The target is a bacterial cyclic nucleotide-binding domain-containing protein.

Target sequence: MDIQRSELLRGVSSDFVKQIRAITVKESYDTGDILFRKGDPAEYLYVLLMGRIKLSLGERKQVVHIVSRSREAFGWSSLVGRKSYAGWAECETPATLQKIDSHKLLKILEKDPVSASAFYRQLAAMLGSRLLQSYSRYEKVFTGKTLI

Starting minibinder: MSRRSGGRESAAAEARAEARGLAGFVEIMERVLAVAQRRIDAEVERIARQIADVLFNSPDMTNAEKLREMRRLLRRLER

A model of the two together, with the target as the first chain:
């Protein structure tokens, strides 16, 4: 099978992609399935292939993002030094995901710093974009425009 | 072409420093998200936008300079 063309893998070496593929598992889920809860061990990075995933944070489990673009990554808590997930991920629709073992990914990143630089650059860009989009959605909800 | 130690060792050190800096950007952005969950107001959005601008729209800054400025902004946000 061709290498998944995730934005996270743009600019990494072909050997890096090969190693990531070897530690990646594809799984399918149903509507309402919980991928992780706040406090769960952060063992996987996820990449969406098809479906919609609801991400929630905080005491009120406020929805902060809908993962809906093919090859969009989420669940990166272990990559930023967290031992557990900071929030919840739930399938809003049936979904197909790639799961990447975070421990093994961190070892691969350590061994190939050039590819790690490309990888972290793409992840930082994705986080920044998501943050700005989340603020637009929060403002919309608070101003009541989404309620109509 | 084989370089003895200086060039190859320096290049590897630069690559590791680059990766570490970019991992730092990821950590800062995740912490910004954590604050945003607790506080939804114009100042939080403004500072978060400034942090994103440093990351994405400051081509003349080094990663070390970006990290320092983003951390400075993050401290204002977390206060």
């Amino acid at each position: 099978m061709d290498i998944q063309r995730s934005e996270l893998l743009r600019g990494v070496s072909s050997d890096f992609v090969k190693q990531i593929r070897a530690i990646t598992v594809k799984e399918s889920y149903d509507t309402g399935d919980i991928l992780f809860r706040k406090g769960d061990p952060a063992e996987y990075l996820y990449v969406l292939l098809m479906g919609r995933i609801k991400l929630s944070l905080g005491e009120r489990k406020q929805v902060v993002h809908i993962v809906s673009r093919s090859r969009e990554a989420f669940g990166w808590s272990s990559l930023v030094g967290r031992k557990s997930y900071a929030g919840w991920a739930e399938c809003e629709t049936p979904a197909t995901l790639q799961k990447i073992d975070s421990h093994k990914l961190l070892k691969i990143l350590e061994k190939d710093p050039v590819s790690a630089s490309a990888f972290y650059r793409q992840l930082a860009a994705m986080l920044g974009s998501r943050l700005l989009q989340s603020y637009s959605r929060y403002e919309k909800v608070f101003t009541g425009k989404t309620l109509i | 072409m084989s370089r003895r130690s200086g060039g190859r060792e320096s290049a590897a050190a630069e690559a590791r420093a680059e990766a570490r800096g970019l991992a730092g950007f990821v950590e800062i952005m995740e912490r910004v998200l954590a604050v945003a969950q607790r506080r939804i107001d114009a100042e939080v959005e403004r500072i978060a936008r400034q942090i994103a601008d440093v990351l994405f729209n400051s081509p003349d800054m080094t990663n070390a300079e970006k990290l320092r400025e983003m951390r400075r902004l993050l401290r204002r946000l977390e206060r």

Every structure here, and every gain, loss or tie in binding, is a computational estimate rather than a measurement.

We begin with A36I, in the binder's first helix, where the alanine rests against the target's Y135. Relative to the starting design, it makes the predicted interaction weaker. The binder can no longer be placed reliably, so we have no new contacts to read. Isoleucine may be too bulky here, and we keep the start as the working design.

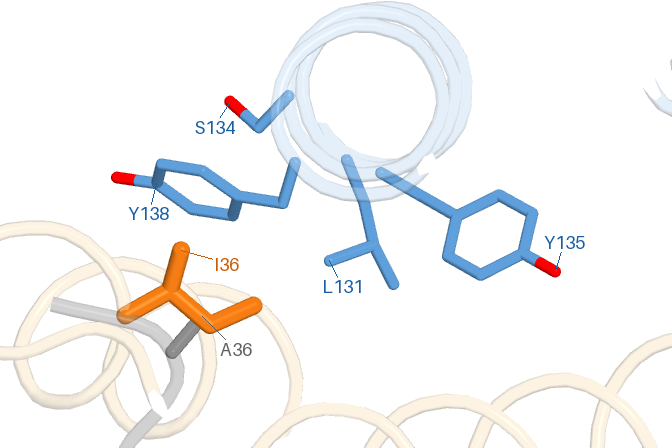
A36I near the target's L131, S134, Y135 and Y138, with the old side chain gray, the new one orange and target residues blue. Each close-up shows one of several predicted models, with close polar atoms joined by dashes; the text goes by what most predictions agree on, which may be fewer bonds.

Next, A36L puts leucine in place of that same alanine. Following this mutation, the complex shows greatly impaired binding in the model. Again the placement is uncertain, and the alanine stays. Two large hydrophobic side chains have now fared poorly, which suggests limited room beside the target's Y135.

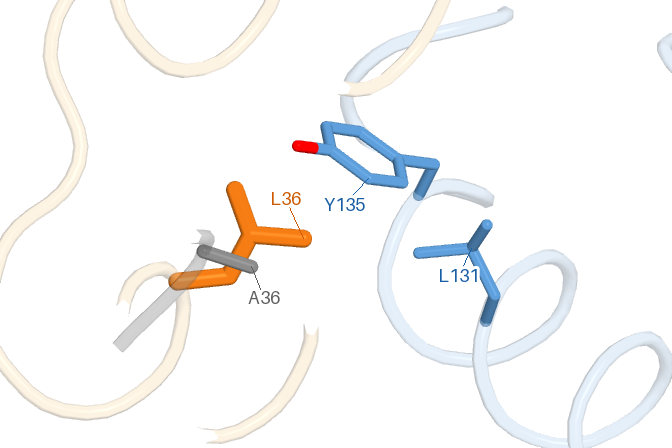
A36L beside the target's L131 and Y135.

M29L changes a first-helix methionine that lies against the target's L127. It is likely to be highly beneficial for binding, by the prediction. The leucine keeps that contact and adds the target's A124. Branched and less flexible than methionine, it probably fits this nonpolar stretch of helix more snugly. We carry M29L forward.

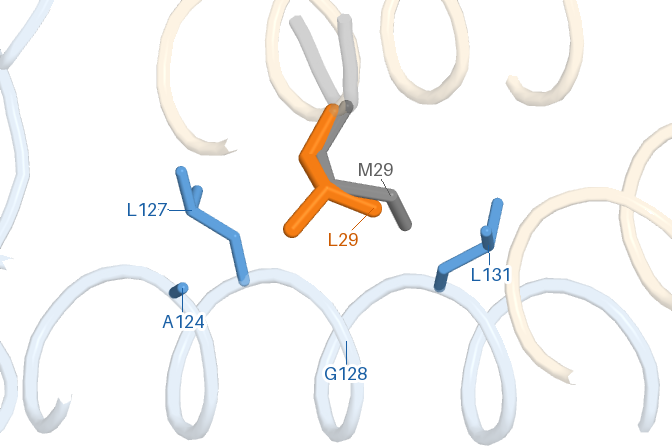
M29L among the target's A124, L127, G128 and L131.

Now we take L22Q+A36V+A52Y. The binder's L22 contacts the target's S117, Y120 and R121, while A36 only grazes L131, Y135 and Y138. A52, in the binder's second helix, has no lasting partner. After this step, the modelled interface is plausibly more stable.

Q22 retains the target's Y120 and R121, V36 settles against L131 and Y135, and Y52 reaches G128, L131 and L132, although the binder's A19 and A48 each lose a contact. The tyrosine may cover the open surface over the glycine, and valine may be small enough to fit where isoleucine and leucine seemed not to. We cannot divide the credit, and all three join the working design.

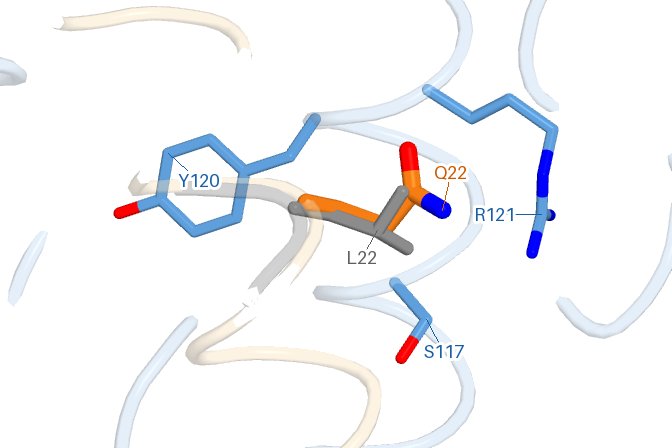
L22Q with the target's S117, Y120 and R121.

R31L replaces a first-helix arginine that just brushes the target's R82. Compared with the working design, it makes the computed interaction much weaker. The leucine does lean on R82, but the binder shifts. Its A19 loses the target's P113 and a backbone hydrogen bond to S117, and its A48 loses Y135. One local contact apparently cannot repay those losses, so R31 stays.

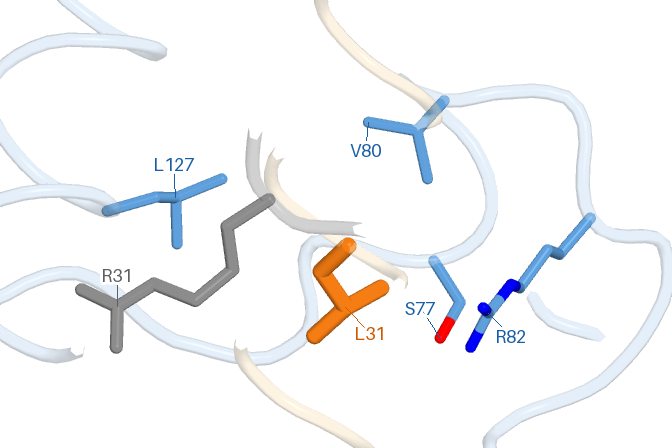
R31L near the target's S77, V80, R82 and L127, with the old binder laid onto the new pose.

Consider E30D+A48S+R49D. The binder's E30 forms a salt bridge with the target's R82. On the second helix, A48 and R49 both contact the target's Y135, and R49 also has a backbone hydrogen bond with it. Following this step, predicted binding is severely impaired, and no dependable arrangement emerges. A shorter acid might miss R82, or the changes around Y135 might be responsible. We keep none of them.

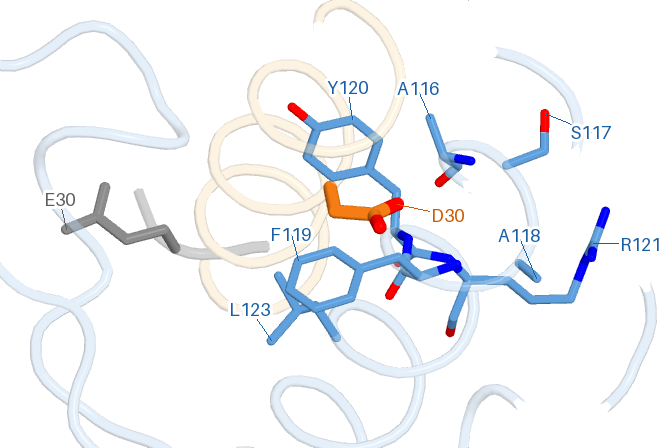
E30D with the target's A116 through R121 and L123, the variant laid onto the earlier design's pose.

In A15L+A23I+Y52L, the binder's two first-helix alanines start out touching the target's P113 and Y120 respectively, and its tyrosine covers G128, L131 and L132. The combination is predicted to be detrimental to binding. L15 moves to the target's V114, I23 stays on Y120, and L52 holds both leucines but not G128. The binder's Q22 picks up S117, while its F56 loses A125 and G128. Uncovering that glycine is one possible cause, though no mutation is isolated. The working design stands.

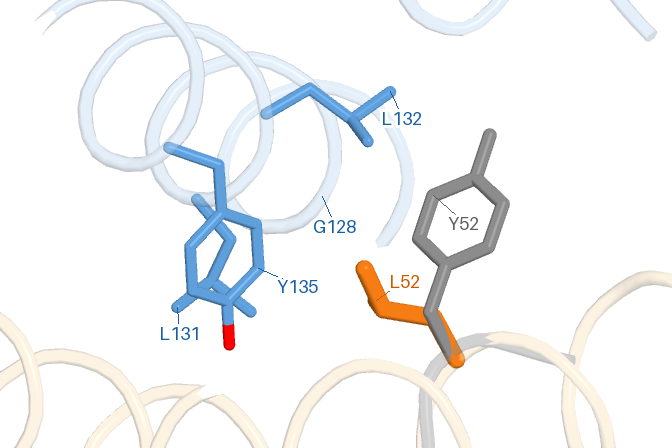
Y52L facing the target's G128, L131, L132 and Y135.

Here is R49D alone, removing the binder arginine that lies against the target's Y135. The computed interface is plausibly far less stable, and the binder has no convincing placement. Aspartate lacks the long side chain that can lie along a ring, and it may be repelled by the target's nearby E139. This mutation could by itself account for the earlier loss with E30D+A48S+R49D. We retain R49.

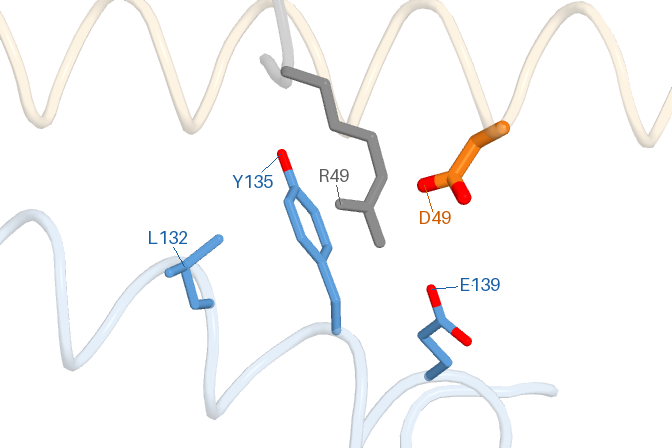
R49D near the target's L132, Y135 and E139, the variant laid onto the earlier design's pose.

We turn to L33I+I40D+Y52F. The binder's L33 sits on the target's R130 and L131, its loop residue I40 skims Y138 and F142, and its Y52 spans G128, L131 and L132. Relative to the working design, the predicted interaction is neither stronger nor weaker.

I33 trades the target's R130 for L127, D40 finds no regular partner, and F52 keeps G128 and L132. The binder's E30 gains W76, while its R49 stops lying against Y135. An aromatic ring without the hydroxyl may suffice at position 52, although opposing effects could be cancelling. Nothing is adopted.

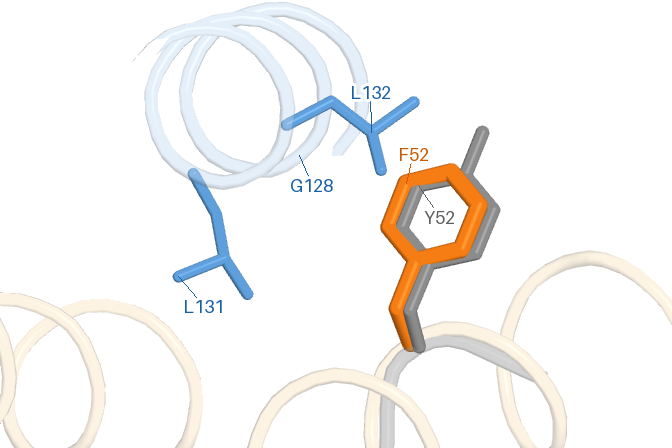
Y52F over the target's G128, L131 and L132.

A12L enlarges an early first-helix residue that has no consistent contact with the target. Following this mutation, modelled binding is essentially unchanged. The leucine reaches the target's P113, but a contact at the rim probably buries too little surface to matter. We leave the alanine.

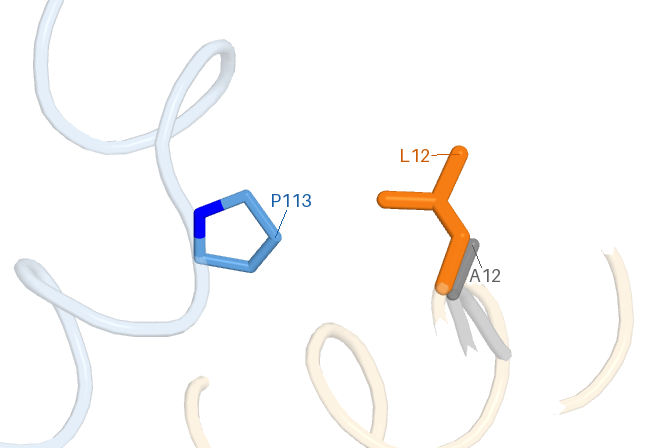
A12L next to the target's P113.

Our next step is E27Q+L33F+E45R. The binder's E27 lightly touches the target's V80, and its L33 contacts R130 and L131. Its second-helix E45 rests on Y135, close to the like charge of the target's E139. The set is expected to be strongly detrimental to binding.

Q27 closes onto V80, and F33 and R45 keep their predecessors' packing partners. The binder's A19 gains contact with A116 and S117 but loses its hydrogen bond, while its R49 loses packing against Y135 and its Y52 loses L131. Perhaps phenylalanine crowds the interface, or R45 disturbs R49. Removing a charge repulsion does not rescue the set, and we drop it.

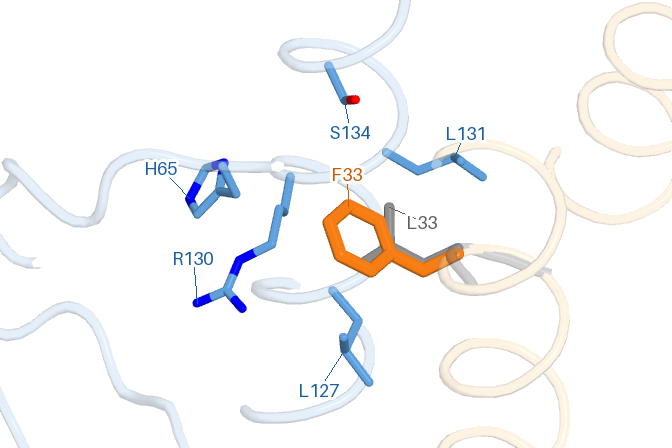
L33F among the target's H65, L127, R130, L131 and S134.

E30Q+R38L+R39K neutralizes the binder's partner for the target's R82 and changes two arginines, at the end of the first helix and in the loop, that have no stable target contacts. Afterward, the predicted interface is plausibly much less stable. The binder sits differently, with Q30 touching and hydrogen-bonding to the target's Y120, L38 against R82, and K39 still free. The salt bridge may have helped set the orientation, but the other mutations could matter too. We discard all three.

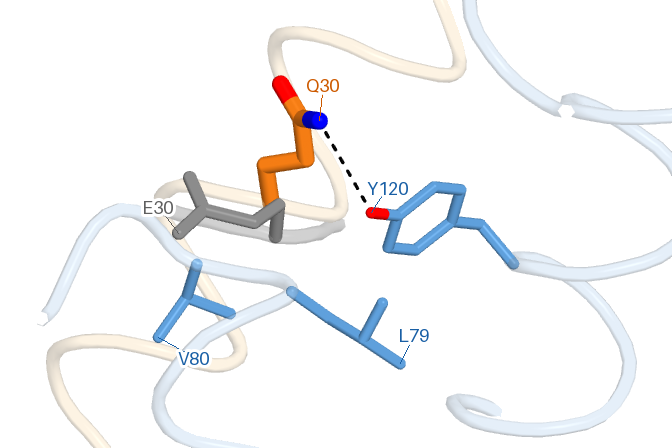
E30Q near the target's L79, V80 and Y120, with the old binder laid onto the new pose.

E18R+A23L+E30K reverses the binder charges that pair with the target's R121 and R82, and enlarges the alanine on the target's Y120. Against the working design, it makes the computed interaction far weaker. The binder shifts, leaving R18 without a partner, L23 on the target's P113 and K30 on Y120. Its L33 gains L127, but its A19 and A48 lose their holds. Positive charges facing arginines are a likely cause, though the leucine may contribute. None is kept.

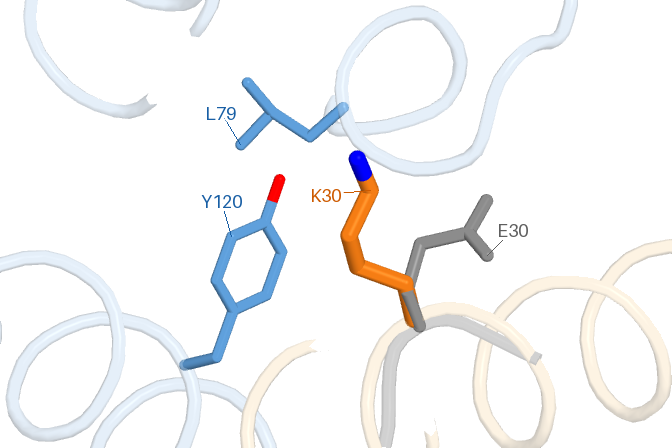
E30K near the target's L79 and Y120, with the old binder laid onto the new pose.

E45D shortens the binder glutamate that touches the target's Y135 near E139. Following it, the complex shows about the same predicted binding. The aspartate contacts the target's Y138 instead, while the binder's A48 loses Y135 and its A19 gains A116. These exchanges seem to balance, and we stay with glutamate.

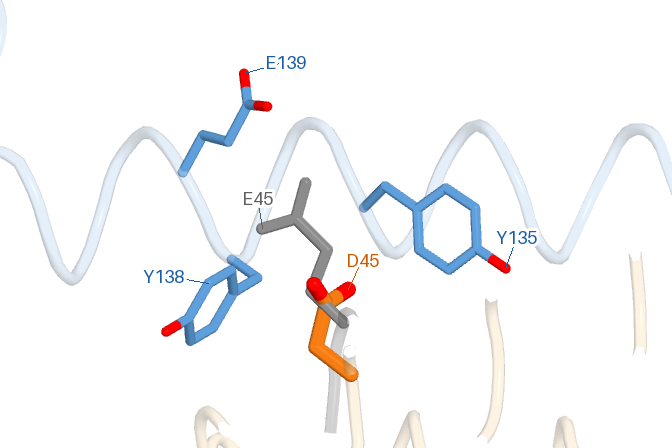
E45D with the target's Y135, Y138 and E139.

R39V alters a binder loop arginine with no persistent target contact. It is likely, in the model, to be very detrimental to binding. The binder's position becomes uncertain, and the contacts do not explain why. Valine might restrict the turn between the helices, but that is conjecture. R39 remains.

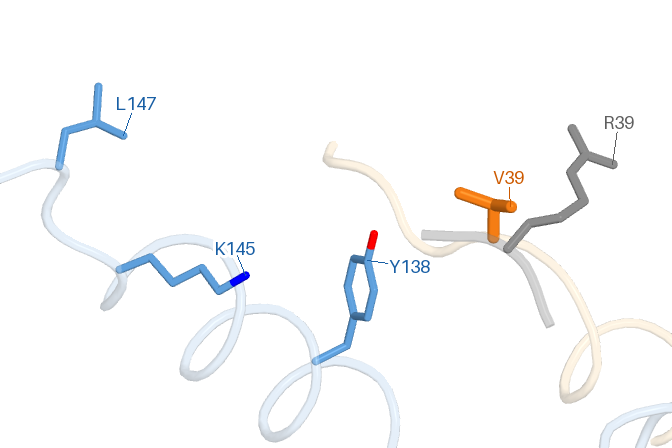
R39V near the target's Y138, K145 and L147.

R16N replaces a first-helix arginine that touches the target's P113 and hydrogen-bonds to the backbone of its E110. The modelled interface is plausibly as stable as before. Asparagine keeps P113 but loses the hydrogen bond, which is probably exposed to water and worth little. The working design is unchanged.

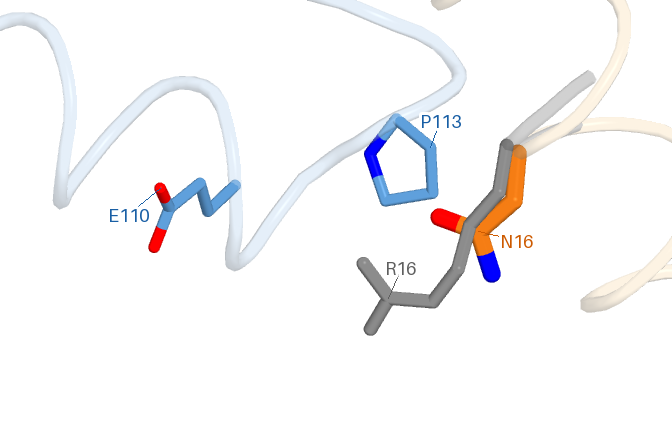
R16N beside the target's E110 and P113.

I40Q changes the binder loop isoleucine that makes only glancing contact with the target's Y138 and F142. Relative to the working design, it makes the predicted interaction stronger. Glutamine now rests against Y138. Its longer, neutral side chain may lie along the ring while leaving its polar tip in water. We carry it forward.

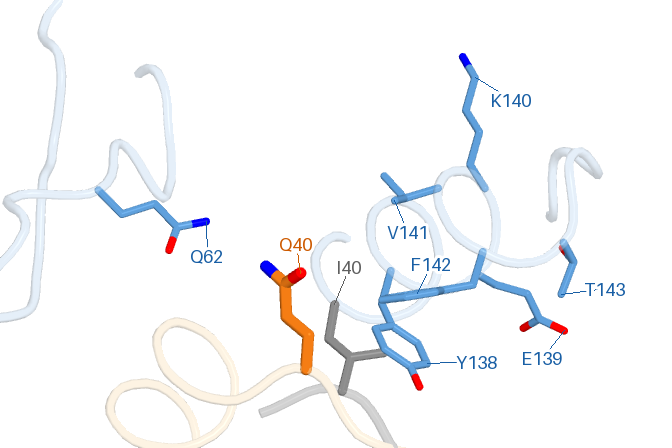
I40Q with the target's Q62 and Y138 through T143.

The best design overall therefore carries L22Q+M29L+A36V+I40Q+A52Y. It has a confidently modelled interface and is predicted to bind far better than the start.

Final sequence: MSRRSGGRESAAAEARAEARGQAGFVEILERVLAVVQRRQDAEVERIARQIYDVLFNSPDMTNAEKLREMRRLLRRLER

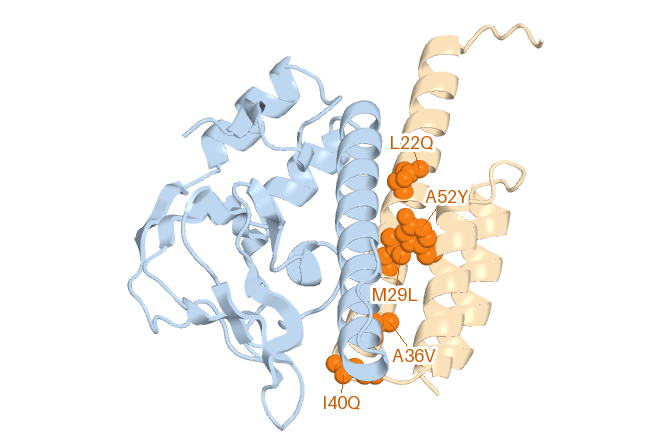
The whole final complex, with the target pale blue, the binder pale orange and side chains that differ from the start as orange spheres.

So what does this target want? The predictions favor nonpolar cover along its helical surface from Y120 to Y135, supplied by the binder's V26, L29, V32, L33 and V36, with leucine at 29 the clearest single gain. They also favor aromatic rings at binder positions 52 and 56 over the target's G128, though the evidence for 52 comes from combined mutations and 56 is never varied.

Around that core, the favored binder has glutamates at 18 and 30 facing the target's R121 and R82, arginine at 49 against Y135, and glutamine at 40 against Y138. Its alanines at 15, 19 and 23 and glutamine at 22 lie along the target's P113 to R121.

In the binder, the predictions argue against leucine or isoleucine at 36, aspartate at 49, leucine at 31 and valine at 39, and more tentatively against giving up either salt bridge. The mutations tried at the rim, at 12 and 16, make little predicted difference.